# Reading the interface between a minibinder and a receiver domain

The target is a response regulator receiver domain protein from Rhodospirillales: MGTALIAEDDSQIRDLVSRWLEGSGWRVVAVDDGHDAIQLLAETPVDLVVADLFLKGDCGLGLLRRVNPHLTGMPVIILGQGGDGSALDYGRIATLLGAAGVLTRPFDRNEFLHTLAAALEPRTPGGQP

The starting binder has 72 residues: SKEILKKIKKQIDIVIDYIIALRKVIHKIRKLMKEGNKKKAKIYIKKYIKILKVLVEHLEKLEELKEELKNQ

Predicted structure:
Amino acid sequence: MGTALIAEDDSQIRDLVSRWLEGSGWRVVAVDDGHDAIQLLAETPVDLVVADLFLKGDCGLGLLRRVNPHLTGMPVIILGQGGDGSALDYGRIATLLGAAGVLTRPFDRNEFLHTLAAALEPRTPGGQP
Amino acid sequence: SKEILKKIKKQIDIVIDYIIALRKVIHKIRKLMKEGNKKKAKIYIKKYIKILKVLVEHLEKLEELKEELKNQ
């Protein structure tokens, strides 16, 4: 395990996800501001990012752009809200942008841990059915 | 390979910029509707539709590039 960065402004979700990650052996660094998250990425080795897609505006999108998962291989899990009244499927879009996992609220511990396990698995392109 | 990853990065930047622009327009529409300014809100709804159409085209291109990468 390594260091997980959590960027989430809802303190209850931030605390729950932190505890679930710590219980799985991760060292957790948590922020509620996307600018702080970007600064932490520049200053601290991070092995996992868990972020709200629209943290204080569009900071989750900014984190995906900054991390560049297609190039870096950094697993990013996006915490989404169910719909914002637009026609866009933001879960599918987050995946297209390089997220390794997407969870839409509400979610429980088991859903988070299954998403995390899937996000951390190495890809095996030749092994797909 | 490296060329596809560069194309994907460029396409992701474009998609993110359009999503940010779209959400600014949504916010403006909600504000104008709350203020009762339906005439101005209709102007921004037309802008929303134009941005959305372009965004969908860029999302489709990104899907194509990701499928090309998957097949390498």

The site on the target combines helical residues, including L61, R65, H70, I93, L96 and L97, with loop residues such as F54, D58, D84 and L88. Two binder helices lie against it. Every structure and binding effect described here is computed, and none is measured.

Each mutant is built on the baseline, the best design so far. Replacements are always in the binder, and the partners they touch belong to the target.

## 1. I12V/L62F

Binder I12, in the first helix, rests on target L97, while L62, in the second, rests on L96. Should I12V/L62F be a priority to make?

No, predicted binding falls sharply, and the mutant has no reliable placement on the target. Trimming one side chain while enlarging the other may spoil the fit over these adjacent leucines.

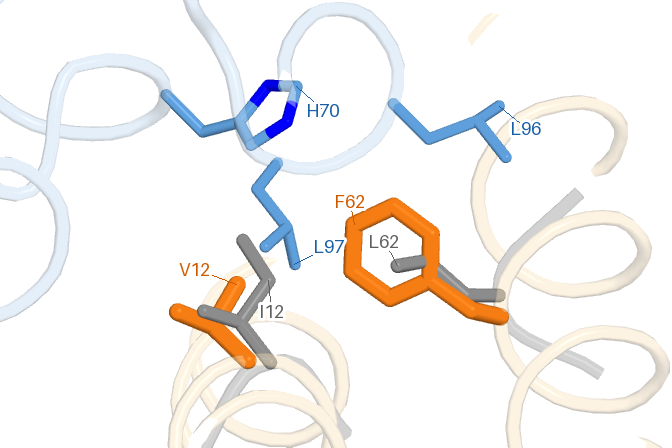
L62F and I12V beside target H70, L96 and L97, with old side chains gray, new ones orange and target residues blue. These views use one predicted model apiece and draw its polar contacts as dashes; the text counts only contacts that most of the models share.

## 2. D17I/R23A/R30K/E63K

Binder D17 forms a salt bridge with target R65, as E63 does with R92 while touching L96. R23 lies against F54 and pairs with D58 and D84, and R30 hydrogen-bonds to the D84 backbone. Is D17I/R23A/R30K/E63K an upgrade?

No, it is a large predicted downgrade, with no dependable bound structure. Removing charges at 17 and 23 and reversing the one at 63 probably undoes the pairing with the target.

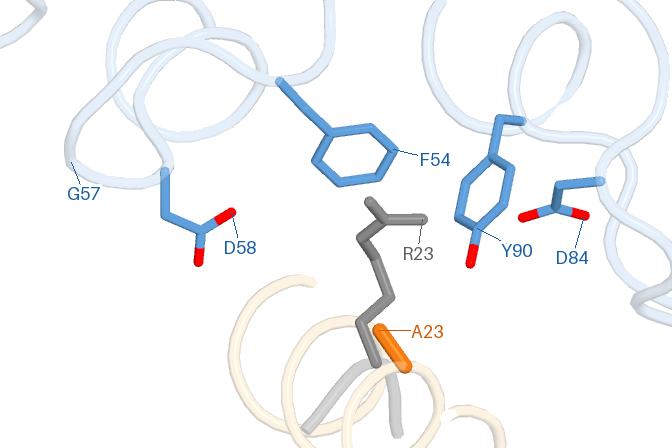
R23A near target F54, D58 and D84.

## 3. D17N/I20E/R23Y/L55M

Alongside the salt bridges of D17 and R23, binder I20 touches target D58 and L55 touches L88. Does binding get better or worse with D17N/I20E/R23Y/L55M?

Much worse, the prediction says, and the binder's position becomes uncertain. Asparagine and tyrosine cannot supply the old charges, and glutamate at 20 could repel D58.

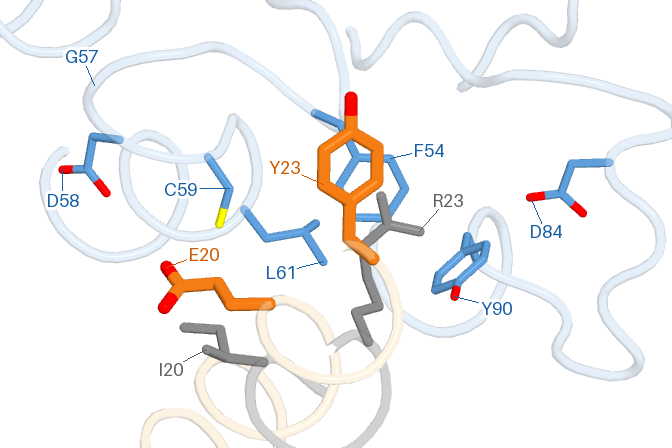
R23Y and I20E near target F54, D58 and D84.

## 4. I12Y/I16W

Binder I12 meets target L97, and I16 sits among L61, R65 and L97. Does I12Y/I16W push affinity up or down?

Far down, by prediction. No convincing complex emerges, perhaps because two large rings cannot fit where the helix lies close to the target.

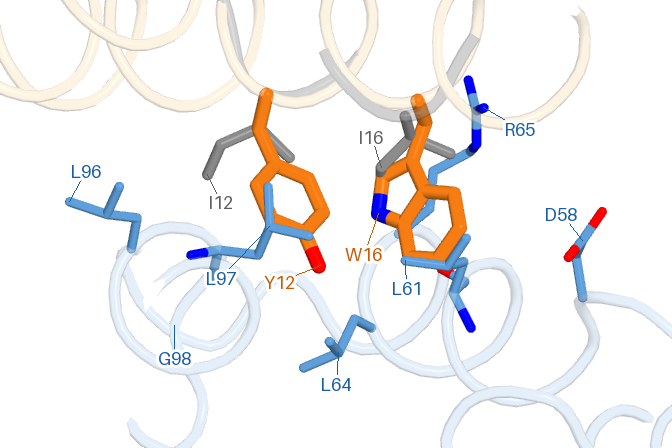
I16W and I12Y laid onto the baseline's pose, near target L61, R65 and L97.

## 5. I20M/L55M

Binder I20 contacts target D58, and L55 contacts L88. What does I20M/L55M do to binding strength?

Predicted strength decreases. M55 still reaches L88, but M20 touches C59 instead of D58, and binder R23 loses its salt bridge to D84. Flexible methionines may hold this end of the interface less firmly than branched side chains do.

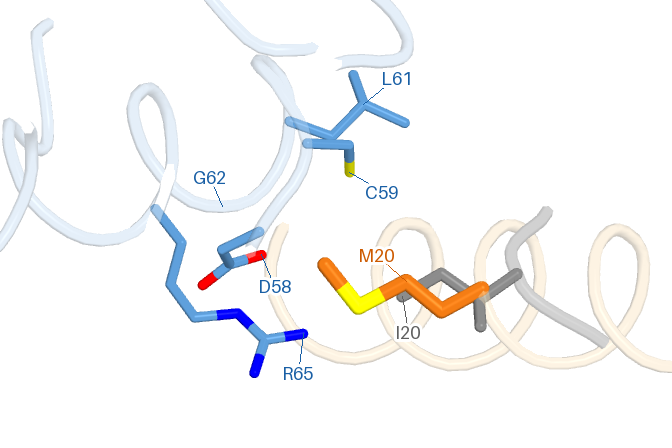
I20M near target D58, C59 and L61.

## 6. L59K/K66M

Binder L59 rests on target I93. K66 lies against H70 and L96, hydrogen-bonding to H70 and to the backbone of T95 and L96. Does L59K/K66M deserve priority?

No, computed binding drops steeply, leaving no trustworthy pose. Methionine cannot donate lysine's hydrogen bonds, and K59 brings a charge to a hydrophobic contact. Either could be responsible.

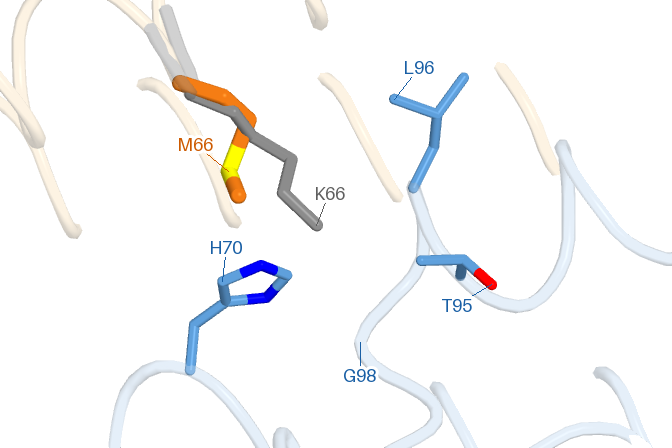
K66M laid onto the baseline's pose, near target H70, T95 and L96.

## 7. I20G/K66F

Binder I20 touches target D58, while K66 bonds to H70 and the T95 and L96 backbone. Does I20G/K66F improve on the baseline?

No, it is a major step down in the prediction, and the docking is unresolved. Glycine removes a side chain and tends to loosen helices, while phenylalanine offers the target backbone no hydrogen bond.

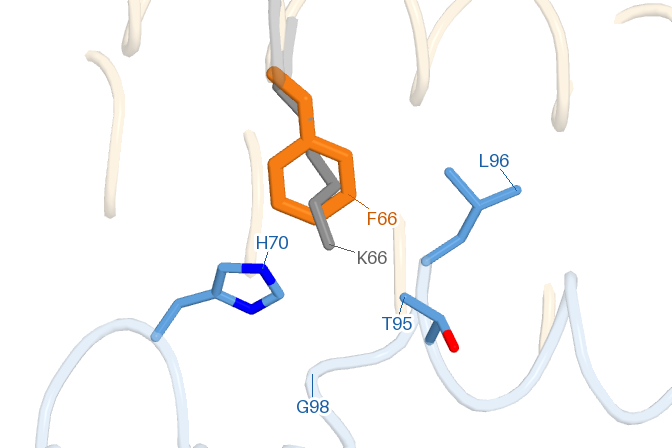
K66F laid onto the baseline's pose, near target H70, T95 and L96.

## 8. I8R/D13W

Binder I8 leans on target H70, and D13 pairs with R65. Is binding better or worse with I8R/D13W?

Most likely far worse, as the model finds no clear binding arrangement. Arginine may suit the H70 contact poorly, and tryptophan may be too bulky beside R65.

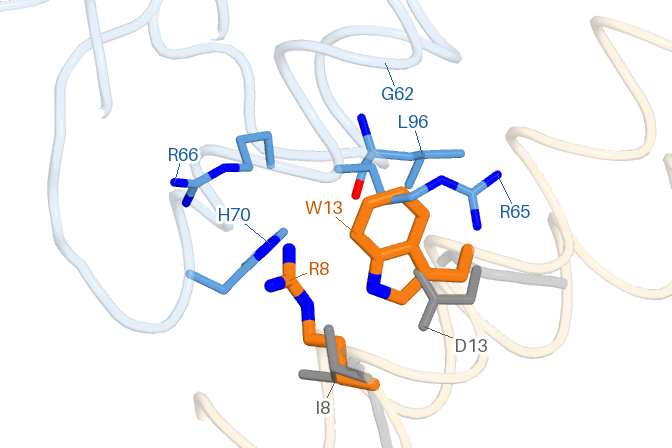
I8R and D13W laid onto the baseline's pose, near target R65 and H70.

## 9. D17A/I20Y

Binder D17 pairs with target R65, and I20, a helical turn away, touches D58. Which way does D17A/I20Y move affinity?

Sharply down, in the calculation, with no settled pose. Alanine gives up the salt bridge, and tyrosine may crowd the surface around D58.

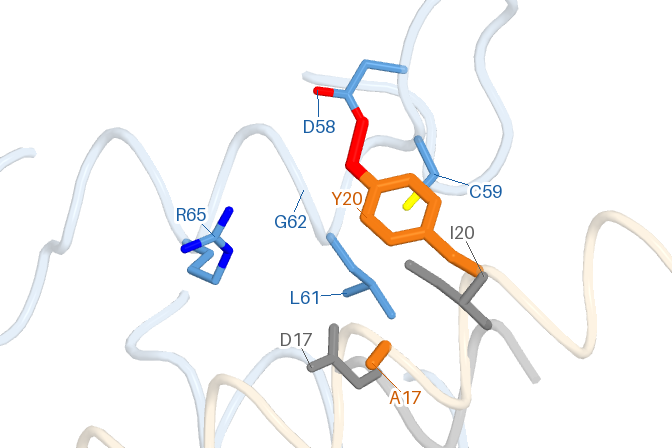
I20Y and D17A near target D58, L61 and R65.

## 10. D17E/R23K/R30K/L52E

Binder D17 engages target R65, R23 engages F54, D58 and D84, and R30 reaches the D84 backbone. L52 rests on L88. How does D17E/R23K/R30K/L52E affect binding strength?

Predicted strength decreases greatly, and the binder cannot be placed with confidence. The first three replacements keep their charges, so reach and shape may matter too. However, putting glutamate against hydrophobic L88 could explain the loss by itself.

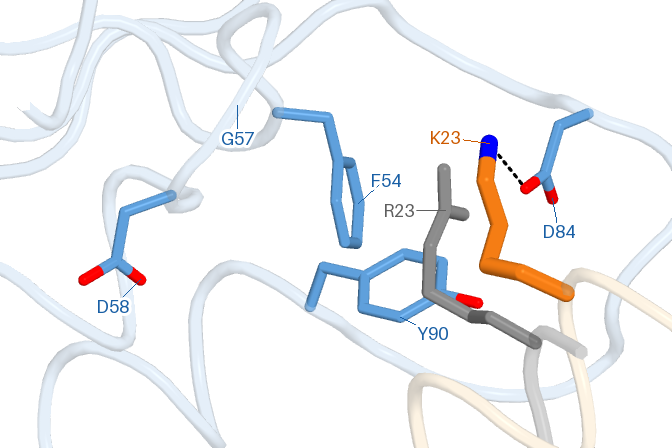
R23K near target F54, D58 and D84.

## 11. I19V/I20G

Binder I19 lies on target L61, and I20 on D58. Should I19V/I20G move up the list of binders to make?

No, expected binding falls a long way, without a credible complex. Shrinking both neighbors probably removes packing, and glycine may also destabilize the helix.

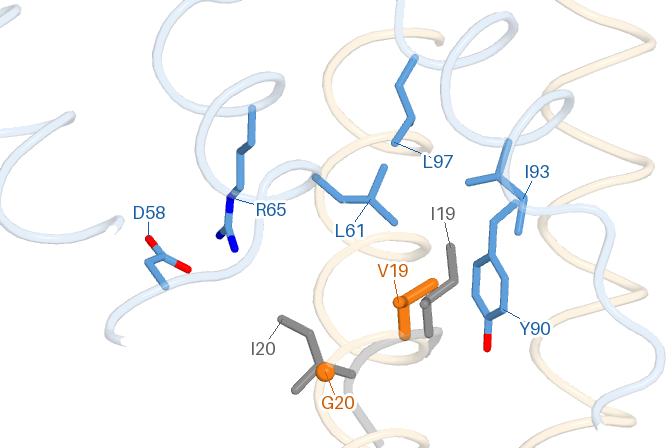
I19V and I20G near target D58 and L61.

## 12. I12S/K66R

Binder I12 touches target L97, while K66 contacts H70 and L96 and bonds to H70 and the T95 and L96 backbone. Is I12S/K66R an upgrade?

Yes, it is a predicted upgrade, and it becomes the baseline. S12 only grazes H70 and L97. R66 gives up the hydrogen bond to H70 but keeps the packing and backbone bonds, and binder K9 gains a bond to the R65 backbone.

Arginine, unlike methionine or phenylalanine, can donate hydrogen bonds to backbone carbonyls, which plausibly suits this spot. The two replacements' contributions cannot be separated, but position 12 evidently need not be hydrophobic.

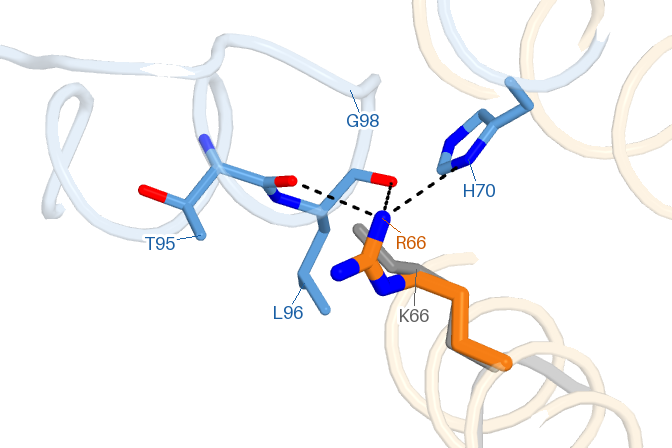
K66R near target H70, T95 and L96.

## 13. D13N/I16L/R23Q/L52F

In the new baseline, binder D13 pairs with target R65, and I16 meets L61, R65 and L97. R23 touches F54 and pairs with D84, and L52 rests on L88. Is the target likely to be held more tightly or more loosely with D13N/I16L/R23Q/L52F?

Far more loosely, according to the model, which yields no firm pose. Losing the charge at 23 or reshaping the packing at 16 or 52 could each contribute.

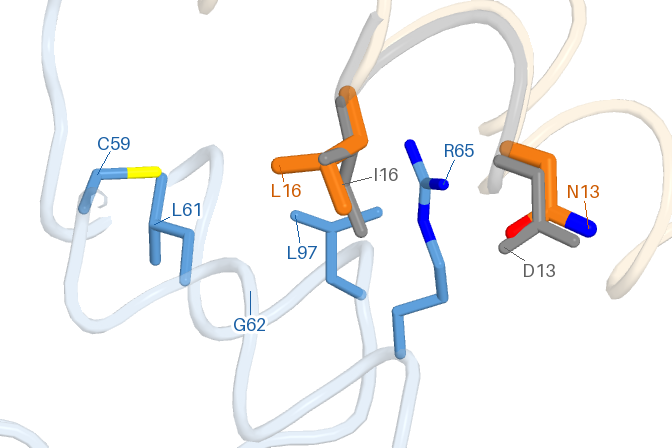
I16L and D13N near target L61, R65 and L97.

## 14. K9E/V15H/R23V/Y48W

Binder K9 touches target N68 and bonds to the R65 backbone. V15 meets L97, R23 meets F54 and D84, and Y48, in the second helix, meets S86. Does K9E/V15H/R23V/Y48W raise or lower affinity?

It lowers predicted affinity greatly, and the bound position is left in doubt. Valine cannot pair with D84, and polar histidine may sit badly against L97.

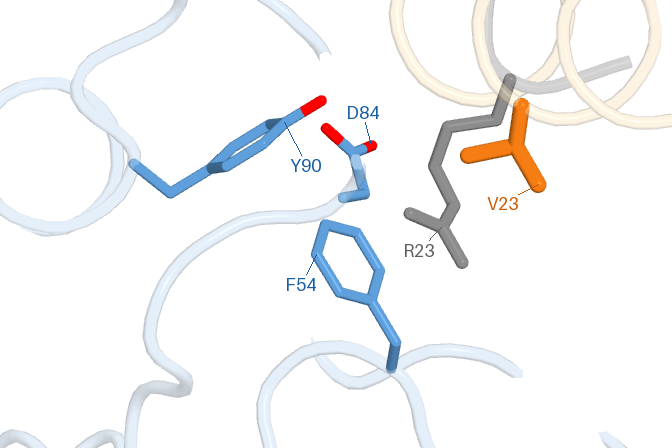
R23V laid onto the baseline's pose, near target F54, D84 and Y90.

## 15. K9S/L69E

Binder K9 contacts target N68 and the R65 backbone. L69, near the end of the second helix, touches G126 in the target's tail. What is the effect of K9S/L69E on binding strength?

Predicted strength increases, so both replacements join the baseline. S9 hydrogen-bonds to N68 and touches L71, and S12 gains a hydrogen bond to H70. E69 just brushes G127.

Small hydroxyl side chains may let the first helix settle against this polar patch, although E69 could share the credit.

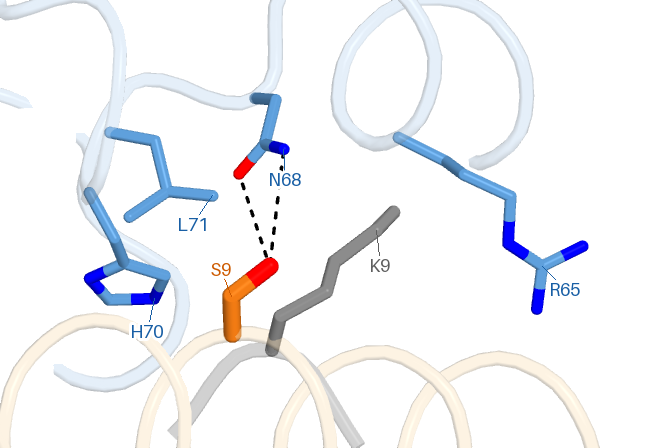
K9S near target R65, N68, H70 and L71.

## 16. V15L/K70Y

Binder V15 rests on target L97, and binder K70 makes faint contact with G126 and G127. Is V15L/K70Y worth prioritizing?

There is no particular reason to, since predicted binding is about the same and the baseline stays. L15 lightly touches I93 and L97, Y70 skims Q128 and P129, and binder R66 loses its packing against target H70. The extra bulk appears to buy no close contact.

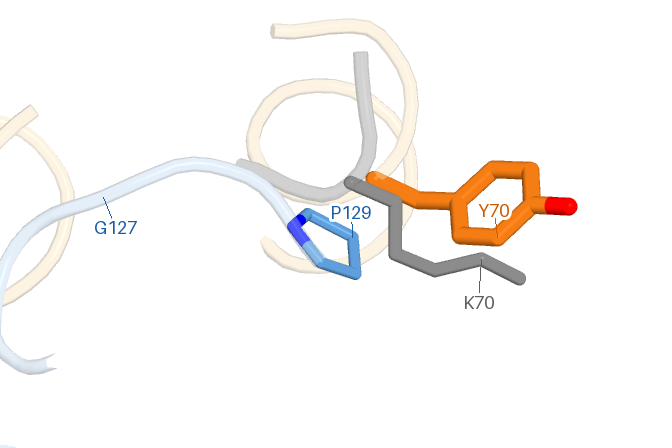
K70Y near target G127 and P129.

## 17. L5A/I19R/R23E/E63Q

In this baseline, binder L5 grazes target H70 and L71, I19 meets L61 and Y90, and R23 lies against F54. E63 pairs with R92 and touches L96. Is L5A/I19R/R23E/E63Q a step up?

No, it is a steep predicted downgrade, with no reliable docking. R19 puts a charge on a hydrophobic patch, E23 may repel D58 and D84, and Q63 cannot form a salt bridge.

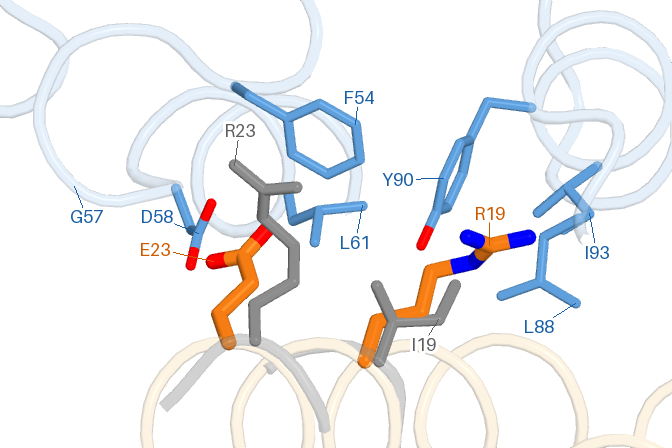
I19R and R23E laid onto the baseline's pose, near target F54, D58, L61 and Y90.

## 18. D13N/L22F/V56R/L59I

Binder D13 forms a salt bridge and a backbone hydrogen bond with target R65. L22 grazes L88 and Y90, V56 has no steady partner, and L59 rests on I93. Is binding better or worse with D13N/L22F/V56R/L59I?

Better, the model predicts, and this mutant becomes the baseline. N13 stays against R65 without the salt bridge, F22 settles onto S86 and L88, R56 brushes A87, and I59 keeps the I93 contact.

Fuller coverage of the loop by phenylalanine is a plausible reason, though no replacement is isolated. D13N also appears in mutant 13, which suggests that the loss there comes from its companions.

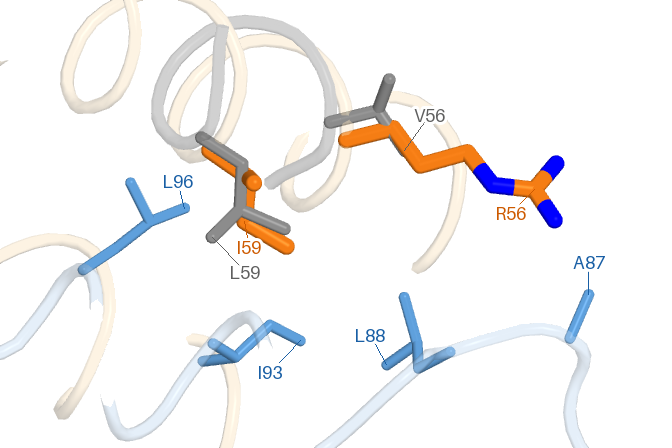
L59I and V56R near target A87, L88 and I93.

## 19. I8L/I16Y/I19W/L62F

Binder I8 touches target H70, I16 meets L61, R65 and L97, I19 meets L61, and L62 meets L96. Does I8L/I16Y/I19W/L62F send affinity up or down?

Far down, by prediction, and the binder shifts on the target. Y16 adds a contact with G62, W19 adds Y90, I93 and a bond to the L88 backbone, and F62 adds H70, while L8 only skims H70. Elsewhere, binder S12 gains packing on L97, N13 a hydrogen bond to R65, and L55 packing on L88.

However, S12 loses its bond to H70, V15 leaves L97, and F22 leaves S86. The added contacts do not explain the drop, but the large rings may force a poorer overall fit.

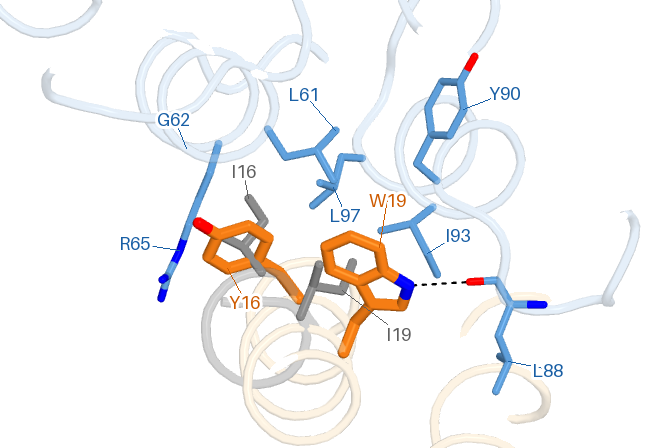
I16Y and I19W near target L61, R65, Y90 and L97.

## What this target asks of a binder

The best design is mutant 18, which carries K9S/I12S/D13N/L22F/V56R/L59I/K66R/L69E. Its modelled interface is confident, and its predicted binding is far better than that of the start.

Its sequence is: SKEILKKISKQSNIVIDYIIAFRKVIHKIRKLMKEGNKKKAKIYIKKYIKILKVLREHIEKLEELREEEKNQ

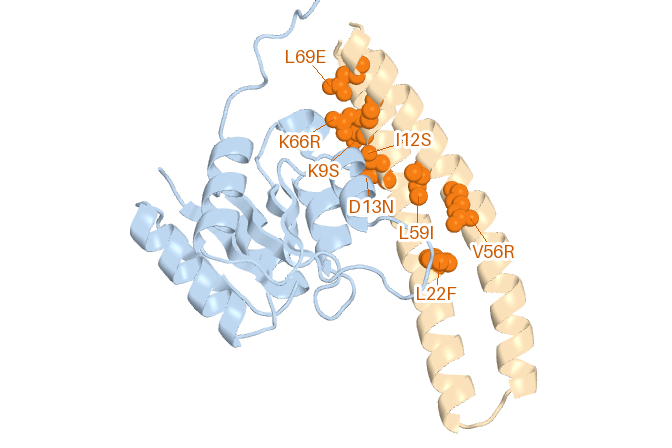
The final complex, with the target pale blue, the binder pale orange and side chains that differ from the start as orange spheres.

The predictions favor a core of moderately sized aliphatic side chains: binder V15, I16, I19, I59 and L62 against target L61, I93, L96 and L97. At the edges, I8 meets H70, while L52 and the aromatic F22 cover L88.

Around that core, they favor small hydrogen-bonding residues at binder 9 and 12, facing target N68 and H70, and a long, positive hydrogen-bond donor at 66 for the T95 and L96 backbone. They also favor keeping binder D17 paired with R65, E63 with R92, and R23 and R30 directed toward D84. Position 13 can do without its charge.

The changes to avoid, on these predictions, are large rings at 12, 16, 19 or 62, new charges on hydrophobic contacts, and hydrophobic replacements at 66. Every mutant that alters D17, I20 or R23 also fares worse. Because replacements always come in groups, these preferences are inferences about combinations and remain less certain for any single position.